# Substitutions in a minibinder against a putative Polaribacter redox protein

The starting design is a helical minibinder of 80 residues that lays its fourth helix against a mostly helical face of the target, a putative redox protein from an unclassified Polaribacter. All structures and binding outcomes here are computational predictions, made in silico rather than measured.

Target sequence: MKETLHVNGTLGEEKYLMEIKTTNHTIMVDEPISLGGSDSFPNPAQYLLTALASCTAITIKMYANNKRWDVGNINVDVKLKDVLSEGKSIKKIIKAVTFEKRPDDSQVERLLTIGSKCPISKLLEQPIEMEFQKL

Starting design: SNPLEDLFEMLRELEADNADEAKEKIQKNVDKLDKKAGGKYKKFYDKIRKSLSKIKTKGKTAEDIKDAFFMVLVEFAFLN

The two are predicted to dock like this:
Amino acid sequence: MKETLHVNGTLGEEKYLMEIKTTNHTIMVDEPISLGGSDSFPNPAQYLLTALASCTAITIKMYANNKRWDVGNINVDVKLKDVLSEGKSIKKIIKAVTFEKRPDDSQVERLLTIGSKCPISKLLEQPIEMEFQKL
Amino acid sequence: SNPLEDLFEMLRELEADNADEAKEKIQKNVDKLDKKAGGKYKKFYDKIRKSLSKIKTKGKTAEDIKDAFFMVLVEFAFLN
Repeated sequence: MKETLHVNGTLGEEKYLMEIKTTNHTIMVDEPISLGGSDSFPNPAQYLLTALASCTAITIKMYANNKRWDVGNINVDVKLKDVLSEGKSIKKIIKAVTFEKRPDDSQVERLLTIGSKCPISKLLEQPIEMEFQKL
Repeated sequence: SNPLEDLFEMLRELEADNADEAKEKIQKNVDKLDKKAGGKYKKFYDKIRKSLSKIKTKGKTAEDIKDAFFMVLVEFAFLN
């Protein structure tokens, strides 16, 4: 088992096209034209939502498989929006999931509870220690 | 097979009448699988045992314990 998940990226001269390398794959990142990018690839916030969406759906699929529940395709929608809380604007993430083969209500509630606890959601709901190293 | 898949399979088949029994059976099966692998995955199983020890049984059902352990396994699958 690896002790460290790692990605590496280089931002070159082109705004703001960036290549990120994972262990076995490459992904591309950009910004919208309104921010000076080329809008060729998703931006950083969209990749955050992508991680939440995929983590949620995969966790639910793993649980359904473990229970031998056939739910068919899983559709997931994740939104980041501003909401008013106690007179201040805060960010809120809303996750919604639907099933091609919708099981009964108690099974749906269990699947939603499990999905709400996916590892990425758990990380974002707790303080994470961060260090910015000067190498 | 890989040890994470072995644990998911063990969990699917595990039956227990209460939370304490569920946790005890999971602990025993983790040890059994570790021994069966001859120590090949000792670091992995040590981390699993550490996470398992943090699962509290008071006020829980057997199913609650199985679900809590399921989430331990999912966390290892995604973050390791």

On helix 4, binder residues F70, M71, V74, F78 and L79 cover a largely nonpolar surface that includes target I58, T59, M62, Y63, I114 and P119. Binder E63, D67 and E75 pair with nearby basic side chains. Helix 1 brings F8 to target M62, and R12 and E13 to target R68, which lies in a loop, while F44 on helix 3 touches target M1.

All substitutions are in the binder. Each trial is made from, and compared with, the best design so far, called the reference.

1. What do E63A, D67S and F78L do together? The variant scores below the reference. On helix 4, E63 forms salt bridges with target K67 and R110, while D67 pairs with R110 and hydrogen-bonds to target Y63; alanine and serine keep none of this. L78 retains most of the phenylalanine's packing but misses target C55. Removing acids from beside a basic patch is a plausible cause, though no substitution is tested alone.

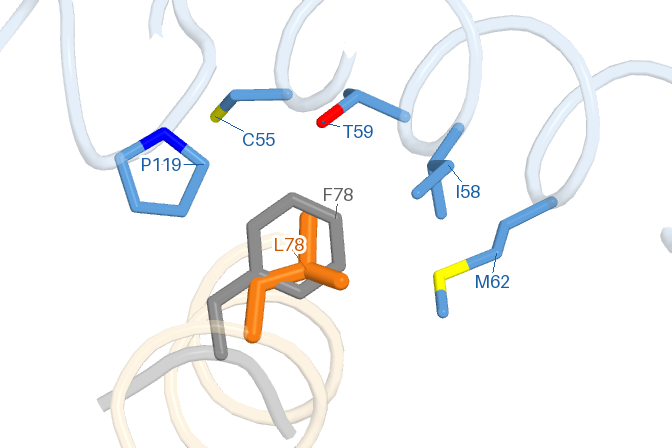
F78L near target C55, I58, M62 and P119, with the old side chain gray, the new one orange and target residues blue. Throughout, dashed lines are the polar contacts of just the one model drawn; the text goes by what most predictions agree on, which may be fewer bonds.

2. How does the design fare with E13R, E63A and F70L? It ranks worse. R13 replaces a salt bridge to target R68 with a glancing contact between like charges, and A63 again gives up target K67 and R110. The smaller L70 still meets target Y63 and N66 but no longer M62, which binder F8 also leaves. Both charge pairing and packing may contribute.

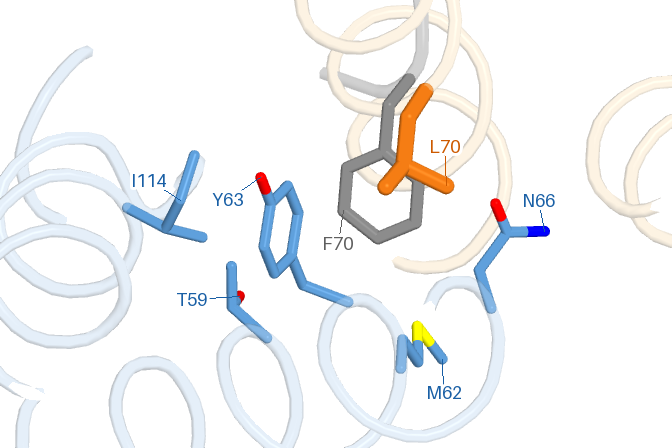
F70L beside target M62, Y63 and N66.

3. What is the effect of E13D, K50E and A68G? The set is predicted to be neutral, so the reference stays. Aspartate is shorter than glutamate but still forms the salt bridge to target R68. Binder positions 50 and 68, on helices 3 and 4, have no lasting contact with the target before or after.

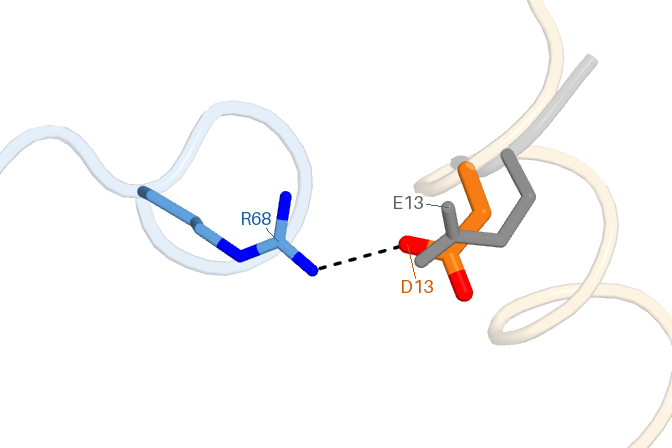
E13D next to target R68.

4. What happens with A77L and F78M near the end of helix 4? The ranking hardly moves. The flexible M78 keeps the phenylalanine's contacts with target C55, I58 and P119 but loses M62, which L77 now touches. Binder D64 takes over from E63 in pairing with target R110. Contacts appear to be redistributed without a net gain.

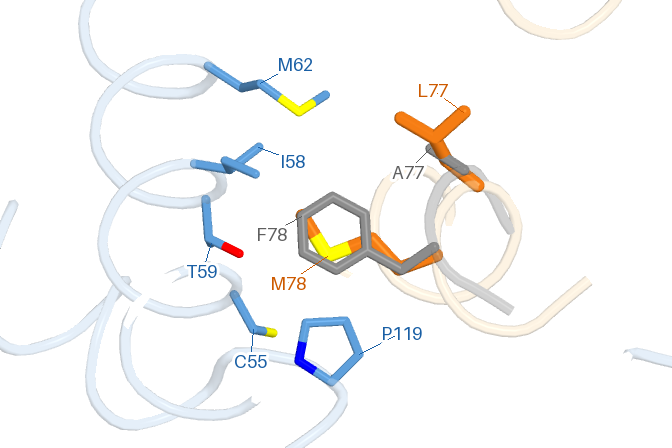
F78M and A77L with target C55, I58, M62 and P119.

5. How do F76D and F78L compare with the reference? They score about level with it. Binder position 76 stays clear of the target with either residue. L78 holds target I58 and P119 while losing C55 and M62, and binder D64 gains a salt bridge to target R110. The ring at 78 seems dispensable, which points toward the lost acids as the problem in trial 1.

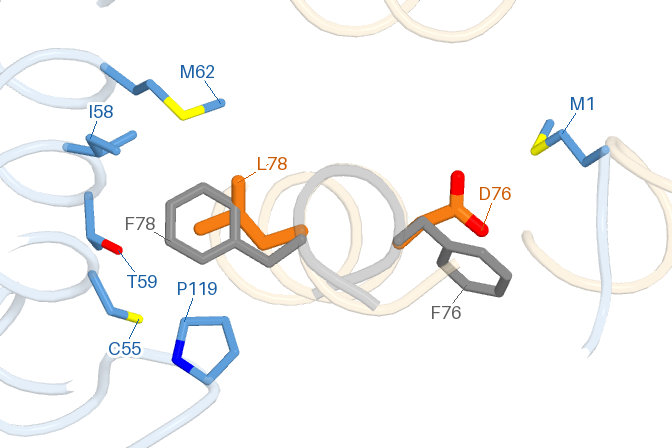
F78L and F76D, shown with target C55, I58, M62 and P119.

6. What follows from R12K and E63K? Predicted affinity decreases. K12 remains a positive charge beside target R68 and loses the arginine's packing against target N66. K63 trades salt bridges with target K67 and R110 for a like charge near R110. That charge reversal is the likelier cause, although the two are not separated.

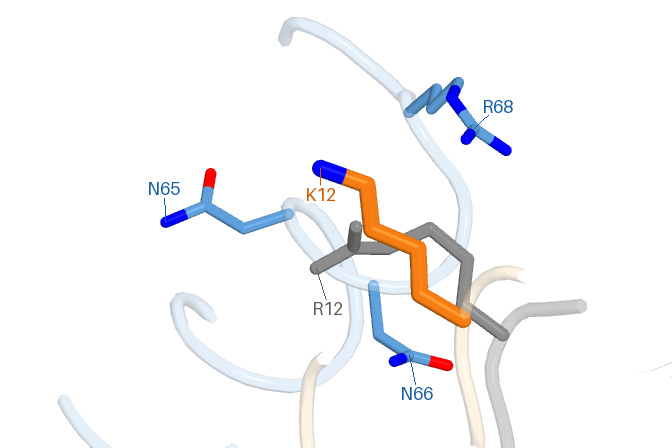
R12K beside target N66 and R68.

7. What does the calculation make of F70Y and M71F? It strongly disfavors them, and no reliable binding arrangement emerges. In the reference, F70 lies against target M62, Y63 and N66, and M71 against target T59, I114 and K117. An added hydroxyl or a rigid ring may fit poorly in the middle of the interface, but there are no new contacts to confirm either idea.

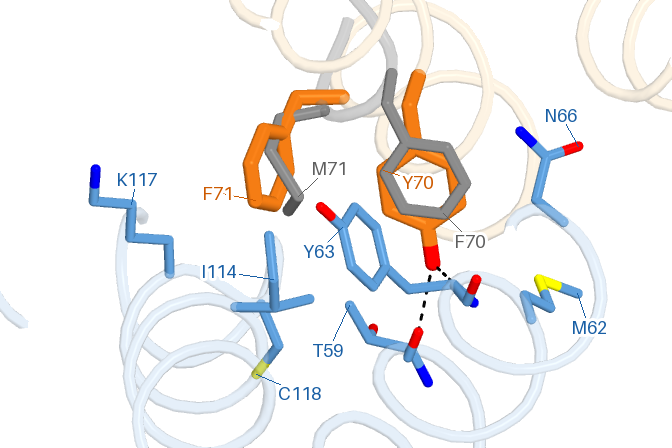
F70Y and M71F among target T59, M62, Y63, I114 and K117.

8. Where do R12F and F44I leave the design? Predicted affinity is essentially unchanged. F12 packs against target R68 without the arginine's like charge, but loses target N66, and the salt bridge to R68 passes from binder E13 to E9. On helix 3, I44 touches target M1 as the phenylalanine does. Both sites seem accommodating.

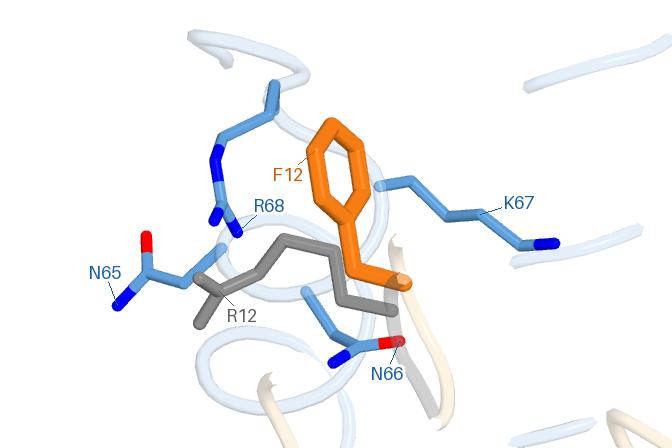
R12F near target N66 and R68.

9. What comes of D67N, A77K and L79I? The combination is predicted to be deleterious. N67 keeps the hydrogen bond and packing with target Y63, but the uncharged amide cannot form a salt bridge with target R110. K77 gains target M62, while I79 keeps target P119 and loses L123. The missing charge and reduced packing are both possible causes.

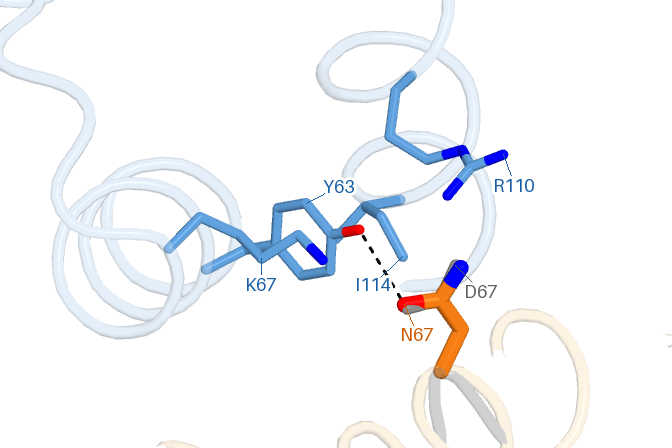
D67N with target Y63 and R110.

10. How does helix 4 respond to F70N, E75D and L79I? The design ranks far worse, and the calculation cannot place it on the target with confidence. N70 puts a small polar group where a ring covers target M62 and Y63. D75 shortens the acid that pairs with target K122, and I79 reshapes the side chain beside target P119 and L123. Losing the ring is a reasonable suspect, but this remains an inference.

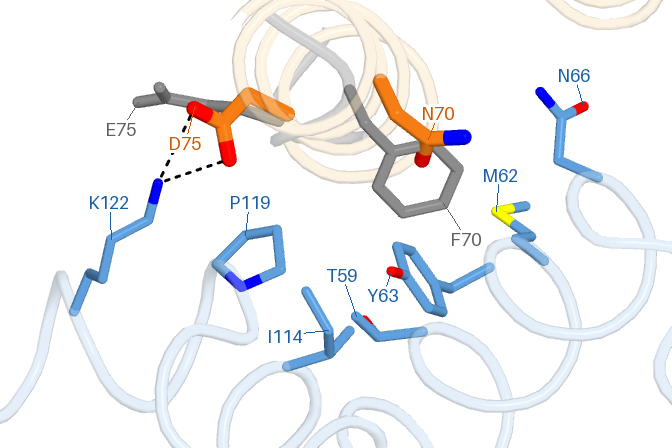
F70N and E75D, shown with target M62, Y63, N66 and K122.

11. What do T57V and K66Y bring? Predicted affinity increases, and this design becomes the reference. Binder K66, on helix 4, has no stable partner, whereas Y66 packs against target Y63 and K67 and hydrogen-bonds to target N66. Binder D67 gains packing with target R110, and F70 loses it with target N66. Tyrosine suits this mixed aromatic and polar edge, though V57, in a loop and out of contact, could help indirectly.

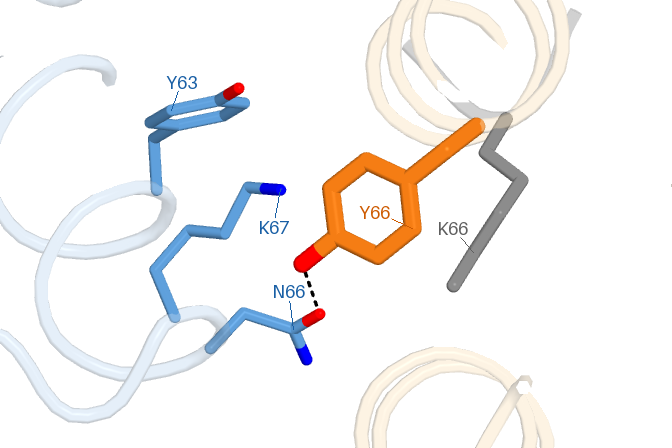
K66Y beside target Y63, N66 and K67.

12. What is the result of R12D and Y66A? The pair scores below the new reference. A66 has none of the tyrosine's contacts. D12 forms a salt bridge to target R68, but binder E13 loses its own, and a backbone hydrogen bond between binder F8 and target N66 disappears. New salt bridges from binder D64 and D67 to target R110 and K67, respectively, apparently do not compensate.

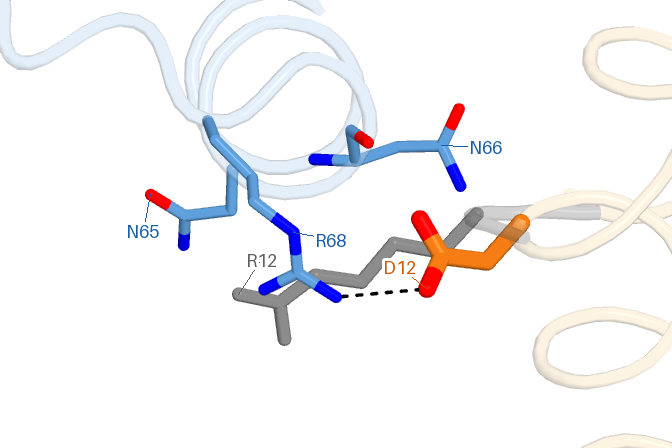
R12D near target N66 and R68.

13. How do R12A and Y66G rank? They come out about even with the reference, which is kept. G66 also loses the tyrosine's contacts, while A12 still touches target N66 and removes the like charge beside target R68. Binder F70 regains target N66. A gain at 12 may offset a loss at 66, or the tyrosine may matter less than its contacts suggest.

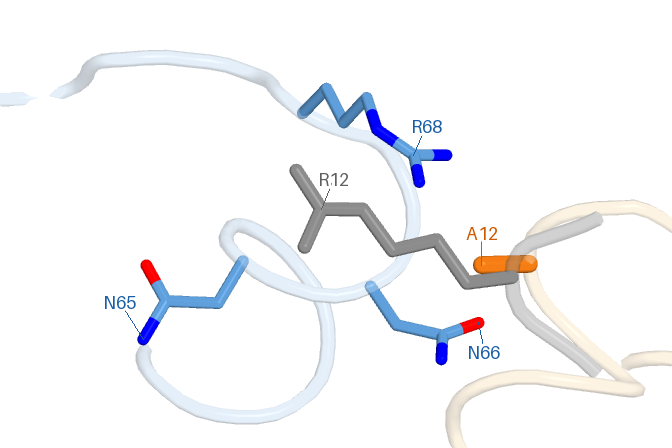
R12A with target N66 and R68.

14. What changes with D67T and F70W? The variant scores far below the reference. T67 only grazes target Y63, R110 and I114, without the aspartate's hydrogen bond or salt bridge. The larger W70 keeps target M62 and Y63 and adds T59, but binder F8 loses its hold on target M62 and N66. The bulky ring may displace helix 1, compounding the loss of the acid.

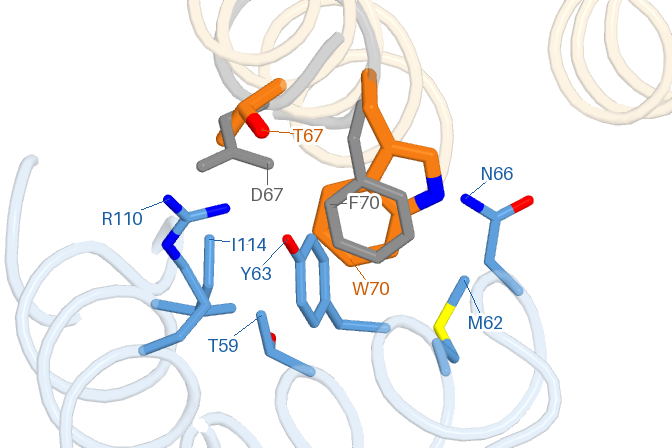
F70W and D67T among target T59, M62, Y63, R110 and I114.

15. What does the set R12H, V74L and L79D do? It is disfavored by the calculation. H12 hydrogen-bonds to the backbone of target N66 and packs against R68, and L74 extends beyond target P119 to T59 and M62. However, D79 leaves P119, binder M71 loses target T59, and F78 loses target I58. A charge beside this nonpolar surface, or crowding at 74, could be responsible.

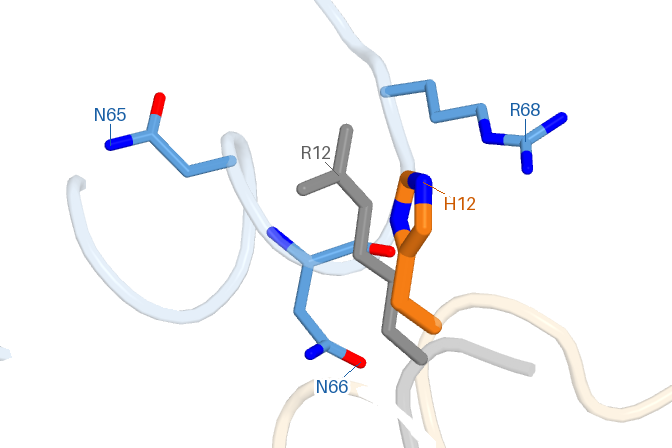
R12H beside target N66 and R68.

16. What is predicted for R12A, E63D and F78M? The set is predicted to be beneficial and becomes the reference. A12 touches target N66 without placing a positive charge beside target R68. D63 keeps the salt bridge to target R110 but not to K67. M78 holds target I58 and P119, losing C55 and M62, while binder F70 gains target I114. Relief of repulsion would fit trial 13, but no single substitution can be credited.

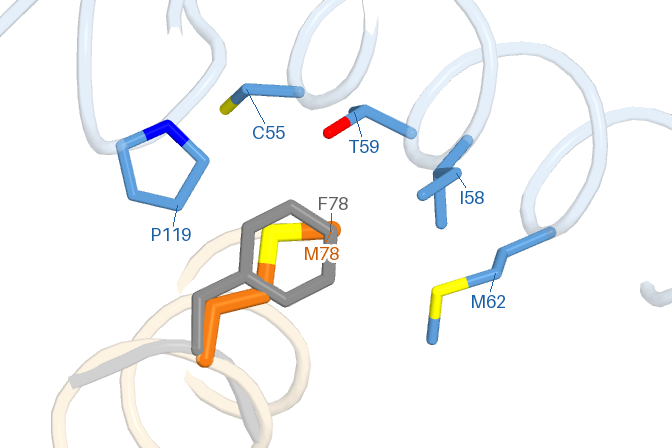
F78M with target C55, I58, M62 and P119.

17. What do E13D, Y41N and A68G add? Their predicted effect is neutral, and the reference stays. E13 now only brushes target R68, whereas D13 forms a salt bridge with it, and binder A12 gains a backbone hydrogen bond to the same residue. Binder positions 41 and 68 remain out of contact. The contacts do not explain why these additions bring no gain.

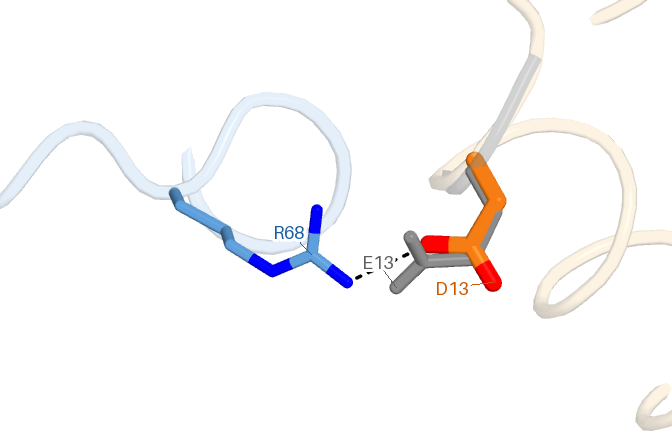
E13D beside target R68.

The best design is that of trial 16, carrying R12A, T57V, E63D, K66Y and F78M. It ranks far better than the start, and its interface is predicted with confidence.

Final design: SNPLEDLFEMLAELEADNADEAKEKIQKNVDKLDKKAGGKYKKFYDKIRKSLSKIKVKGKTADDIYDAFFMVLVEFAMLN

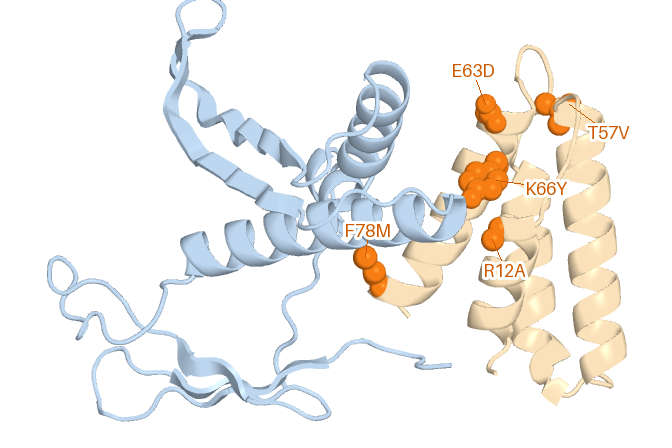
The final complex, with the target pale blue, the binder pale orange and side chains that differ from the start as orange spheres.

The predictions favor a binder whose helix 4 combines a nonpolar center with acidic flanks. In the center they favor F70 against target M62, Y63 and I114, and M71 against target T59, I114 and K117. Every variant replacing F70 ranks worse or far worse, though each has other substitutions too. V74 and L79 suit the surface around target P119, and position 78 accepts phenylalanine, leucine or methionine.

On the flanks, the calculations favor acids at binder positions 63 and 67 facing target R110, with D67 also hydrogen-bonding to target Y63, and the best design keeps E75 opposite target K122. Tyrosine at binder position 66 and alanine at 12 belong to the favored combinations, without being shown to be essential, and binder F8 supports the interface at target M62 and N66. What the predictions argue against is removing or reversing the acids near target R110, changing the size or polarity of the side chains at 70 and 71, and putting a charge at 79. Extra polar contacts with target R68 bring no clear predicted benefit.